Client: The target is the heme ABC exporter ATP-binding protein CcmA.

Target sequence: MQASPPALSAHDLACRRGDRLLFRRLSFALEAGAACHVTGANGAGKTTLIRALAGLMTPCAGEVRRAGTLGLLDERSGLDPDLPLGRAMRFWADMDRLGFPALESCYDRLGLDSLLEVPVRYLSTGQKKRAALARLLGQRAQIWLLDEPLSGLDTASQSLVSKLVREHCGRGGIALIASHQPLDVPGMTSFAIEDYRPPLPEGWEDEADGERHTHAPSTPTQPPPQGGGA

Starting minibinder: MDVHELYNEYLSLLIDHSEEAKREAPKALRRYVLLMKREGYSKSEIKNLVNYAISLGEDVGIEREDIMRAVRDVL

The predicted pose of the binder on its target:
């Protein structure tokens, strides 16, 4: 049974971490086949955006609309560190209702075949990320939310991530990628999360659209600190 | 229900964000742990799942202590 086409959108989204507003009035729409690159410095709010889009936090304003199944790749692998990789992966294949042969087909692409008997705690950061990618592929989710998927990977593995995103979107999937690094995905749209940063509280103003101004003795503001991310 | 369905029930309660869903999520995870025991999952696998589930619950504001209270006696 073929699923309906996926869609992902945000309208006037605002999110905070603690008391700190990270971004506001963030809007976008992605339809089947679309990839979007969210750029920005670490700590600018990319992880918070990913979690809001995944439904793992309530935005303080605006809304998210999701149609389709969702796969999240973030820093939490869920792999049991005490198990050999193959057994840790099979646990999640059971939870994802993924047949074991489908998961095994991903191992060769991701260079995991020789690692299946290695306890997860001995894997490098890059090897663990390749394992998380294998699980993501096996889930066959229509919408991919990827939080820094290139970090910790060598150049060959980074090229593989770009290829996986191209293939996913080529099959009608959606990918939103939060990354400070570029990806080679033709037709991918892009925005910088800093473009949605709240106005500076005092001192300095952007003449184009803002209420920021240079502090004279009575002028009040300094740029706010950047939020933490990831 | 099977392990897939109970896992997705927990996730569905997390993304609901209502106060009722936040109260129900630890109970759902308890039922999930009980099913995993019945299906022969090891203590290590169950503890790993519970830790992962806690990290997701904390994203939506469910305290670790509330989850542990619901599952501690069946771990």
């Amino acid at each position: 049974m073929q699923a309906s086409p996926p869609a992902l959108s945000a309208h006037d989204l605002a999110c905070r971490r603690g008391d700190r507003l990270l971004f506001r009035r963030l809007s976008f729409a992605l339809e089947a086949g679309a990839a979007c690159h969210v750029t920005g410095a670490n700590g600018a709010g990319k992880t918070t955006l990913i979690r809001a889009l995944a439904g793992l936090m309530t935005p303080c304003a605006g809304e998210v609309r999701r149609a389709g199944t969702l796969g999240l790749l973030d820093e939490r692998s869920g792999l049991d560190p005490d198990l050999p990789l193959g057994r840790a992966m099979r646990f999640w294949a059971d939870m994802d209702r993924l047949g074991f042969p489908a998961l095994e087909s991903c191992y060769d692409r991701l260079g995991l075949d020789s690692l299946l008997e290695v306890p997860v705690r001995y894997l490098s950061t890059g090897q663990k990320k390749r394992a998380a990618l294998a699980r993501l592929l096996g889930q066959r989710a229509q919408i991919w939310l990827l939080d820094e998927p290139l970090s910790g990977l060598d150049t060959a593995s980074q090229s593989l991530v770009s290829k996986l995103v191209r293939e996913h979107c080529g099959r009608g999937g959606i990918a939103l990628i939060a990354s400070h690094q570029p990806l080679d995905v033709p037709g991918m749209t892009s925005f910088a999360i800093e473009d949605y940063r709240p106005p500076l509280p005092e001192g300095w103003e952007d003449e184009a659209d803002g209420e920021r101004h240079t502090h004279a003795p009575s002028t009040p503001t300094q740029p706010p600190p950047q939020g933490g991310g990831a | 229900m099977d392990v897939h369905e109970l896992y997705n029930e927990y996730l569905s309660l997390l993304i609901d964000h209502s106060e009722e869903a936040k109260r129900e999520a630890p109970k759902a995870l308890r039922r999930y742990v009980l099913l995993m025991k019945r299906e022969g999952y090891s203590k290590s696998e169950i503890k790993n799942l519970v830790n992962y589930a806690i990290s997701l619950g904390e994203d939506v504001g469910i305290e670790r202590e509330d989850i542990m209270r619901a599952v501690r006696d069946v771990l």

Consultant: All structures and changes in binding discussed here are computed, and none is confirmed by measurement.

Client: The first variant is L56->Q. In binder helix 3, L56 only grazes the target's own L56 and R76. What happens?

Consultant: Computed binding goes down sharply, and the binder has no reliable placement. Such light contacts don't explain this, though the leucine may support the binder's fold or need nonpolar surroundings.

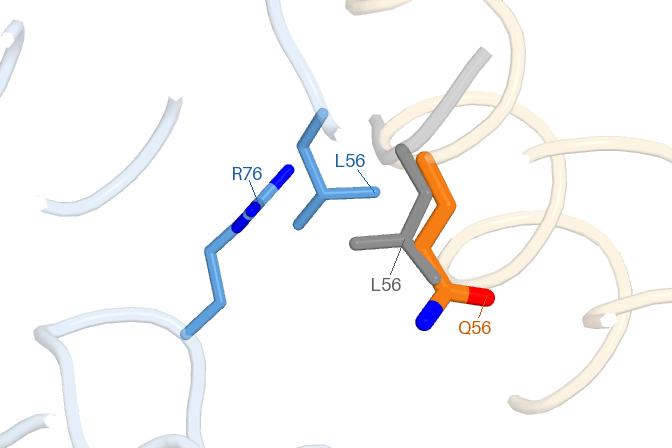
Binder L56->Q beside target L56 and R76, with the old side chain gray, the new one orange and target residues blue. In every panel, a dashed line is a polar contact in that particular model; the text follows the consensus of the predictions, so the two can differ.

Client: What about E45->L + V60->K in helix 3? Binder E45 rests against target F91, and V60 against target L56.

Consultant: The pair ranks far lower than the parent, with no dependable binding mode. Putting a charge at a hydrophobic contact may be costly, but neither mutation is isolated.

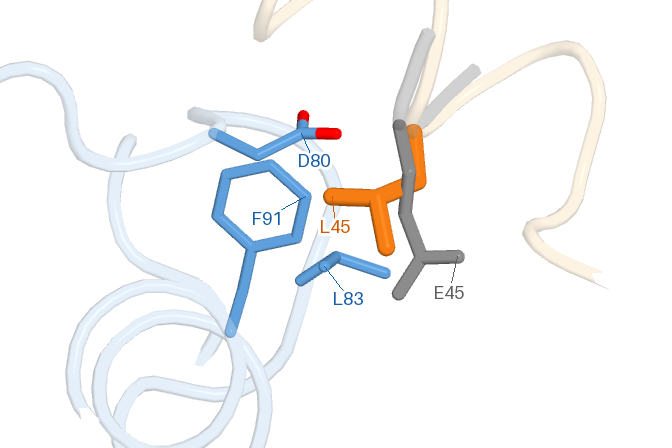
Binder E45->L, overlaid on the parent's pose, near target D80, L83 and F91.

Client: Binder D59 forms salt bridges with target R51 and R76 and touches target L56. How does D59->V fare?

Consultant: It is predicted to be very harmful, and the pose becomes uncertain. Valine cannot pair with either arginine, so it probably removes an electrostatic anchor for helix 3.

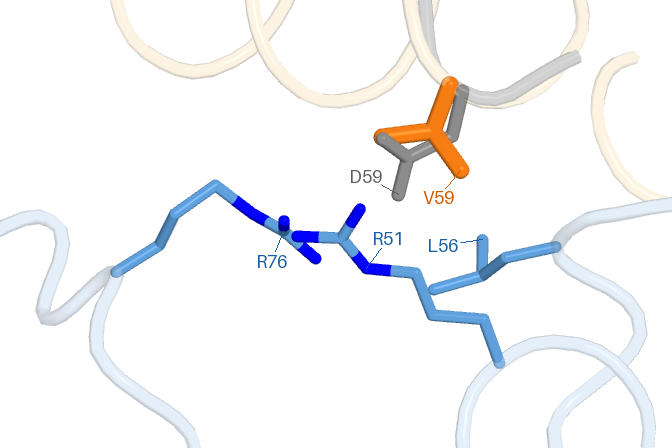
Binder D59->V with target R51, L56 and R76.

Client: In helix 1, binder H4 hydrogen-bonds to the backbone of target M95 and lies against R97. And H4->E?

Consultant: This is computed to be strongly unfavorable, and no convincing complex emerges. An acid might seem suited to the nearby arginine, but glutamate cannot donate a hydrogen bond as histidine can, which may cost the M95 contact.

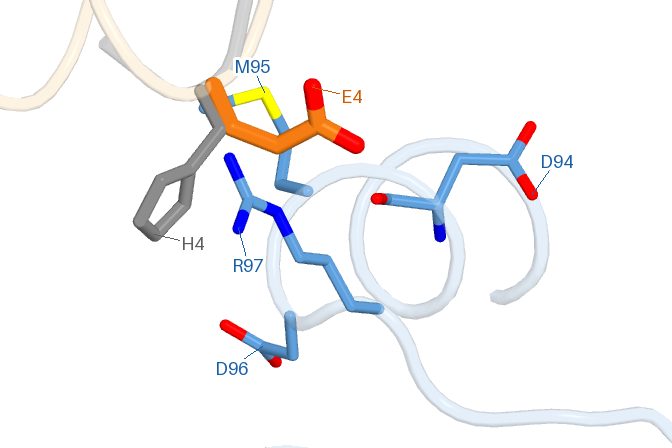
Binder H4->E beside target D94, M95, D96 and R97.

Client: Take N48->W + V60->H. Binder N48 hydrogen-bonds to the target's G78 backbone and touches D80, while binder V60 meets target L56.

Consultant: Computed binding goes down steeply, leaving no trustworthy pose. Tryptophan may be too large to sit so close to the backbone, although the histidine could also be responsible.

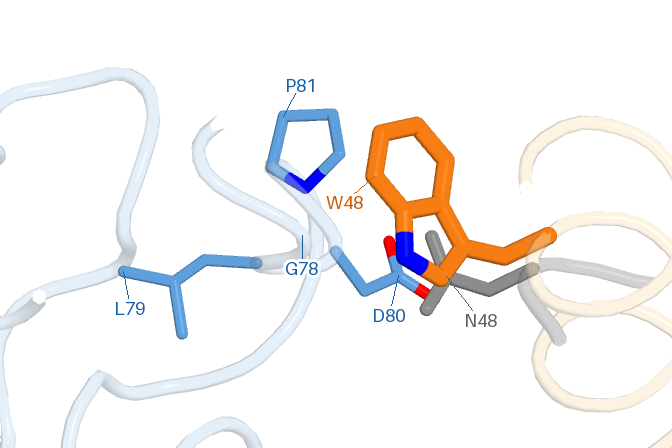
Binder N48->W at the target loop of G78, L79, D80 and P81.

Client: What does H4->Y do, where the histidine meets the target's M95 backbone and R97?

Consultant: It ranks lower than the parent. The tyrosine lies against target D96 and R97 but no longer engages M95, a plausible reason for the loss.

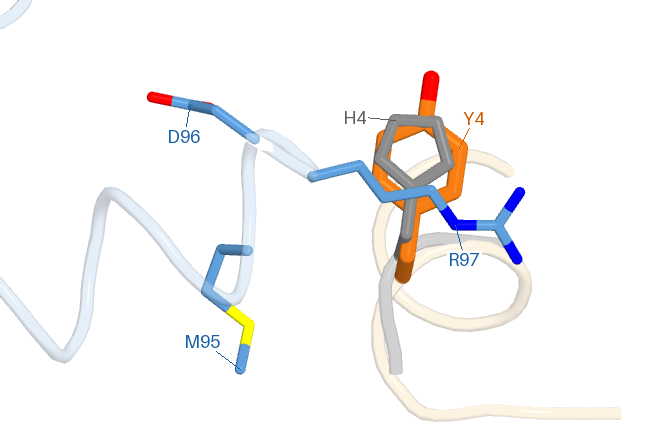
Binder H4->Y with target M95, D96 and R97.

Client: Binder S44, in helix 3, hydrogen-bonds to target D80. How about S44->F?

Consultant: The mutation is predicted to be very harmful. Phenylalanine only brushes D80. Beyond losing the hydrogen bond, it places a bulky nonpolar ring beside an acidic loop, which is probably a poor match.

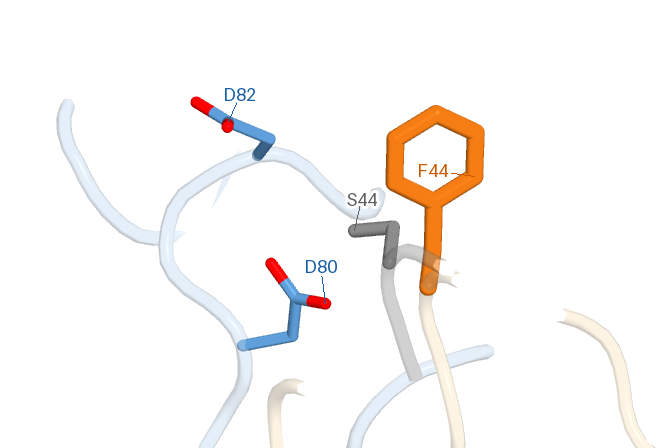
Binder S44->F near target D80 and D82.

Client: Next is M36->L + L49->F. M36 in binder helix 2 touches target F91, and L49 in helix 3 touches target F91 and W92.

Consultant: Computed binding goes up, and this variant becomes the parent. Both positions keep their partners, and binder Y41 gains a hydrogen bond to target D94. The new side chains may fit the aromatic patch more snugly, but the credit belongs to the pair.

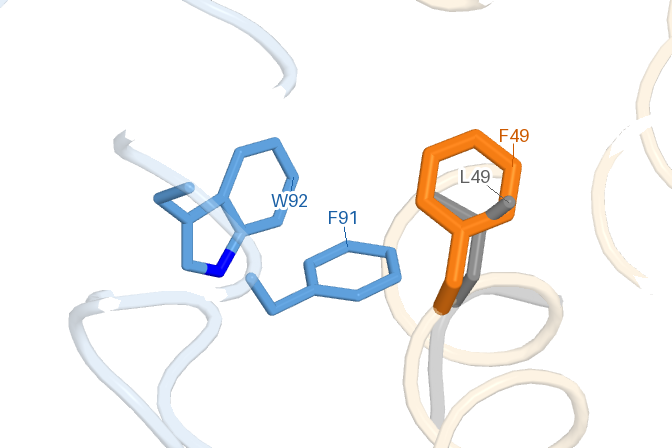
Binder L49->F with target F91 and W92.

Client: And V3->K + N48->D? Binder V3 sits against target M95, and N48 meets the target's G78 backbone and D80.

Consultant: That ranks far lower. K3 touches target D94 instead, and D48 loses the backbone bond and sits near the negative charges of target D80 and D82. Binder F49 reaches M95, but binder S44, E45 and D59 each lose a contact. Charge repulsion is a likely contributor, though the lysine may share the blame.

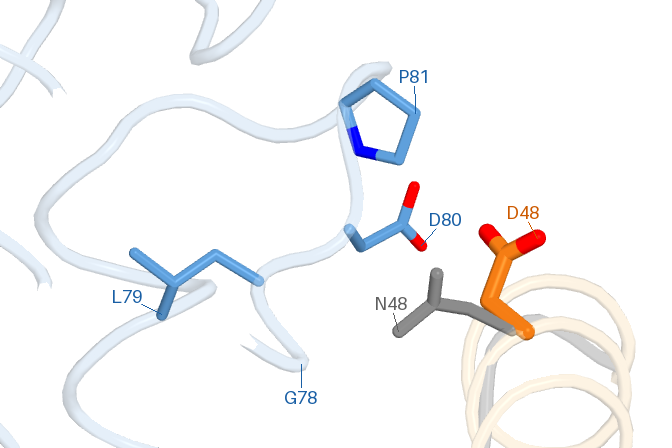
Binder N48->D beside target G78, L79, D80 and P81.

Client: In helix 1, binder Y7 leans on target W92, and I15 on target G55. What comes of Y7->V + I15->M?

Consultant: The combination is computed to be unfavorable. M15 keeps G55 and adds target R66, but V7 has no lasting contact. Binder H4 also loses its backbone bond, and E5 its salt bridge to target R97. The tyrosine may help seat this helix, though its effect isn't separated from the methionine's.

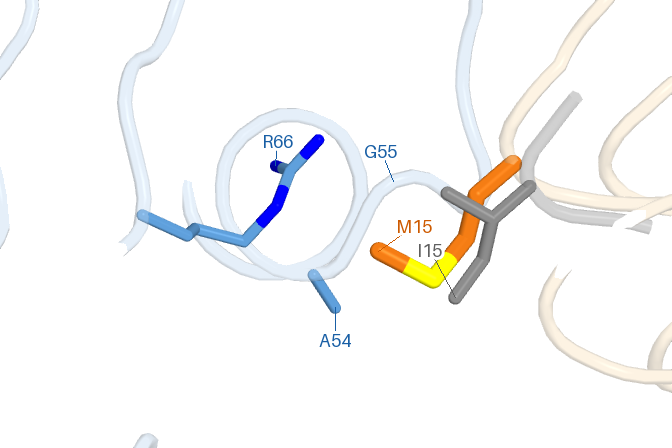
Binder I15->M near target A54, G55 and R66.

Client: How does H4->D fare, given the histidine's bond to the target's M95 backbone and its contact with R97?

Consultant: Computed binding goes down a long way. Aspartate forms a salt bridge with R97, but binder E5 loses its own, and the M95 bond disappears. The acid seems merely to take over its neighbor's partner while giving up a useful contact.

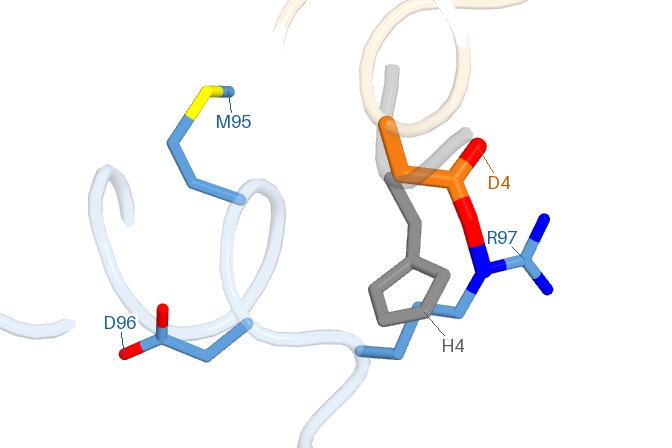
Binder H4->D with target M95, D96 and R97.

Client: Binder V3 touches target M95. What about V3->L?

Consultant: It is predicted to be helpful and is carried into the parent. Leucine still meets M95, and its longer side chain may fit more closely. The bond from binder S44 to target D80 is lost, which suggests that the trouble with S44->F lies more in the ring than in the missing bond.

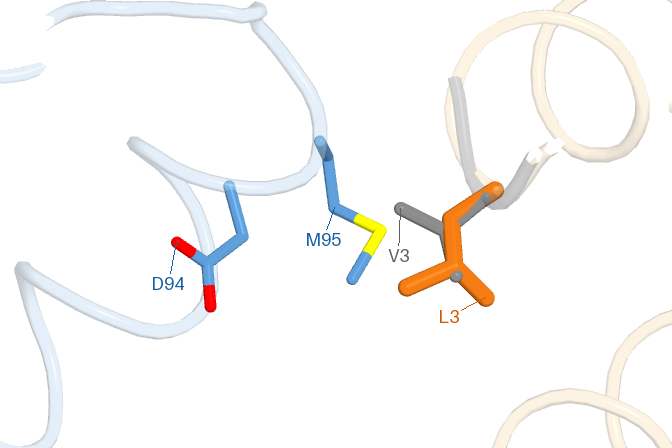
Binder V3->L beside target D94 and M95.

Client: Y32, in binder helix 2, also contacts target M95. What happens with Y32->L?

Consultant: The variant ranks higher and becomes the parent. L32 keeps the contact, and binder Y7 and F49 now reach M95 too. The smaller side chain probably lets these neighbors close around the methionine.

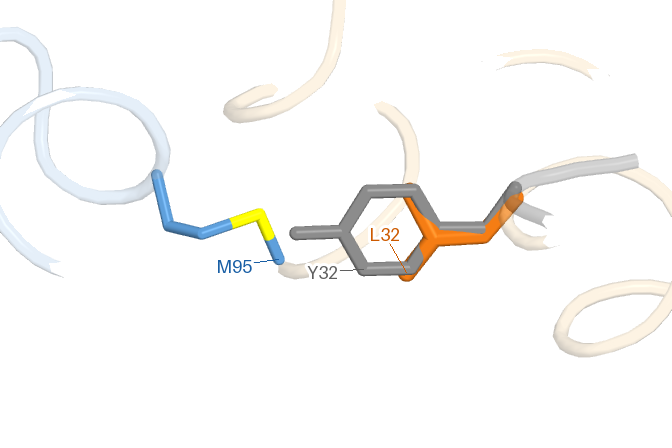
Binder Y32->L next to target M95.

Client: Consider H4->Y + L34->I. Binder H4 now touches target D96 as well as R97 and the M95 backbone. Binder L34, in helix 2, has no consistent target contact.

Consultant: Computed binding is about level, so the parent stays. Y4 lies against all three target residues without the hydrogen bond, and I34 remains off the interface. Ring contact with M95 may make up for the bond.

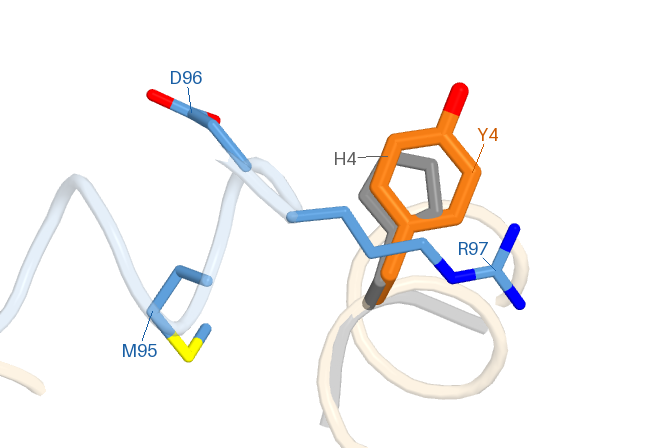
Binder H4->Y alongside target M95, D96 and R97.

Client: Binder L36 rests on target F91. What does L36->W do?

Consultant: It is computed to be unfavorable. Tryptophan reaches both F91 and M95, and binder E45 regains contact with F91. However, binder L3 and L32 lose M95, and binder H17 loses its packing against target G55. The large ring appears to crowd out better-fitting neighbors.

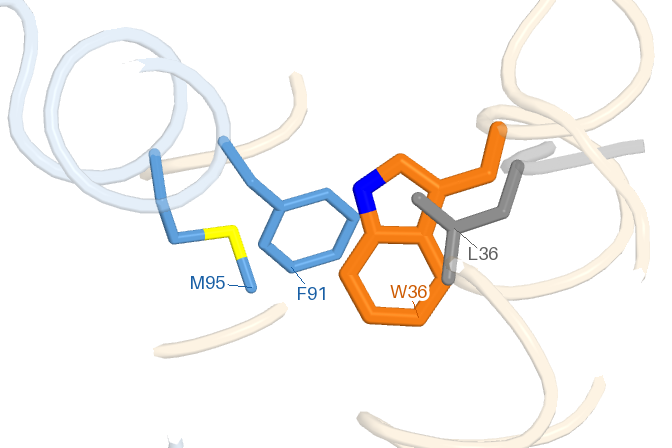
Binder L36->W with target F91 and M95.

Client: Binder E5 makes a salt bridge with target R97. How about E5->S?

Consultant: It is predicted to be harmless but no gain, and is not kept. Serine hydrogen-bonds to R97, which may be enough, particularly with binder D2 also pairing with that arginine.

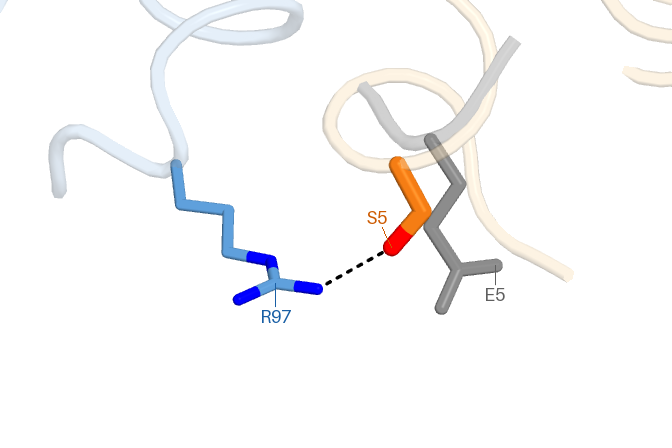
Binder E5->S beside target R97.

Client: Y52, in binder helix 3, lies against target R76, G78 and W92. And Y52->F?

Consultant: It ranks about the same, and the parent keeps tyrosine. Phenylalanine touches the same residues, suggesting that the ring does the work and the hydroxyl adds little.

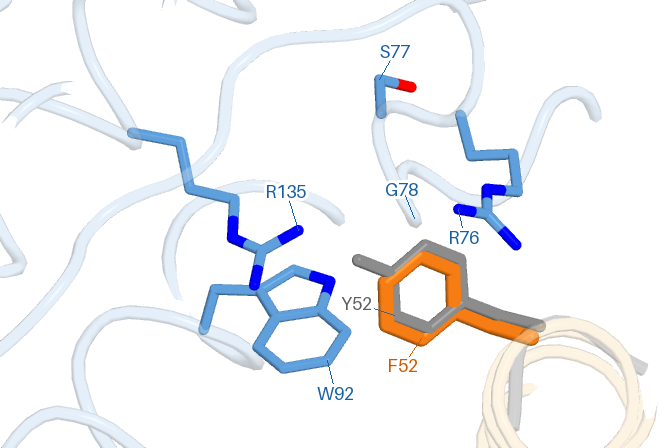
Binder Y52->F among target R76, S77, G78, W92 and R135.

Client: What about H4->Y alone on this parent, where the histidine bonds to the target's M95 backbone and touches D96 and R97?

Consultant: Computed binding is essentially unchanged, and histidine stays. Tyrosine contacts M95, D96 and R97. In the starting design the same mutation misses M95 and ranks lower, so its effect seems to depend on the surrounding packing.

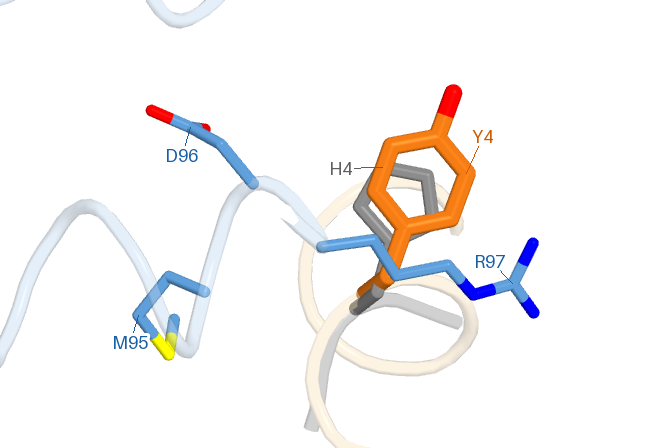
Binder H4->Y near target M95, D96 and R97.

Client: Which design is best overall?

Consultant: The one carrying V3->L + Y32->L + M36->L + L49->F. It ranks far higher than the start, and its interface is predicted with confidence.

Final sequence: MDLHELYNEYLSLLIDHSEEAKREAPKALRRLVLLLKREGYSKSEIKNFVNYAISLGEDVGIEREDIMRAVRDVL

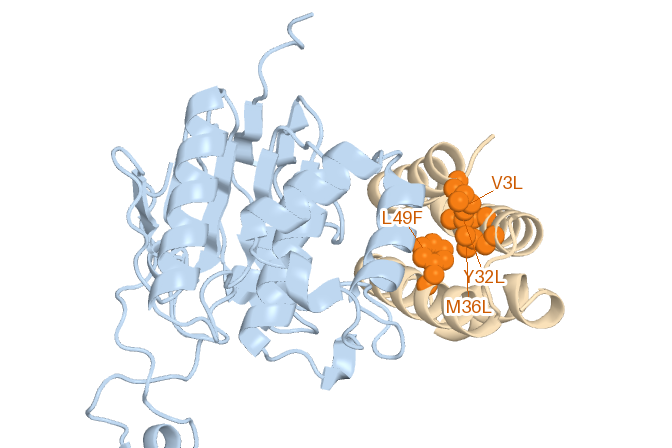
The whole final complex, with the target pale blue, the binder pale orange and side chains that differ from the start as orange spheres.

Client: So what does this target want from a binder?

Consultant: The predictions favor a closely fitted hydrophobic surface over target F91, W92 and M95: leucines at binder positions 3, 32 and 36, with aromatic rings at 7, 49 and 52. Fit seems to count for more than size, since leucine is preferred to tyrosine at 32 and to tryptophan at 36.

Around that patch, they favor an acid at binder position 59 facing target R51 and R76, and leucine at binder position 56. Position 4 should stay in touch with target M95, through histidine or, with the final packing, tyrosine. Position 5 accepts glutamate or serine opposite target R97. Binder N48 and V60 look worth keeping, although the evidence for them, as for Y7, comes only from paired mutations.

The predictions argue against acids at binder position 4, a bulky nonpolar ring at 44 and, less certainly, a negative charge at 48 beside target D80 and D82 or lysine at the hydrophobic positions 3 and 60.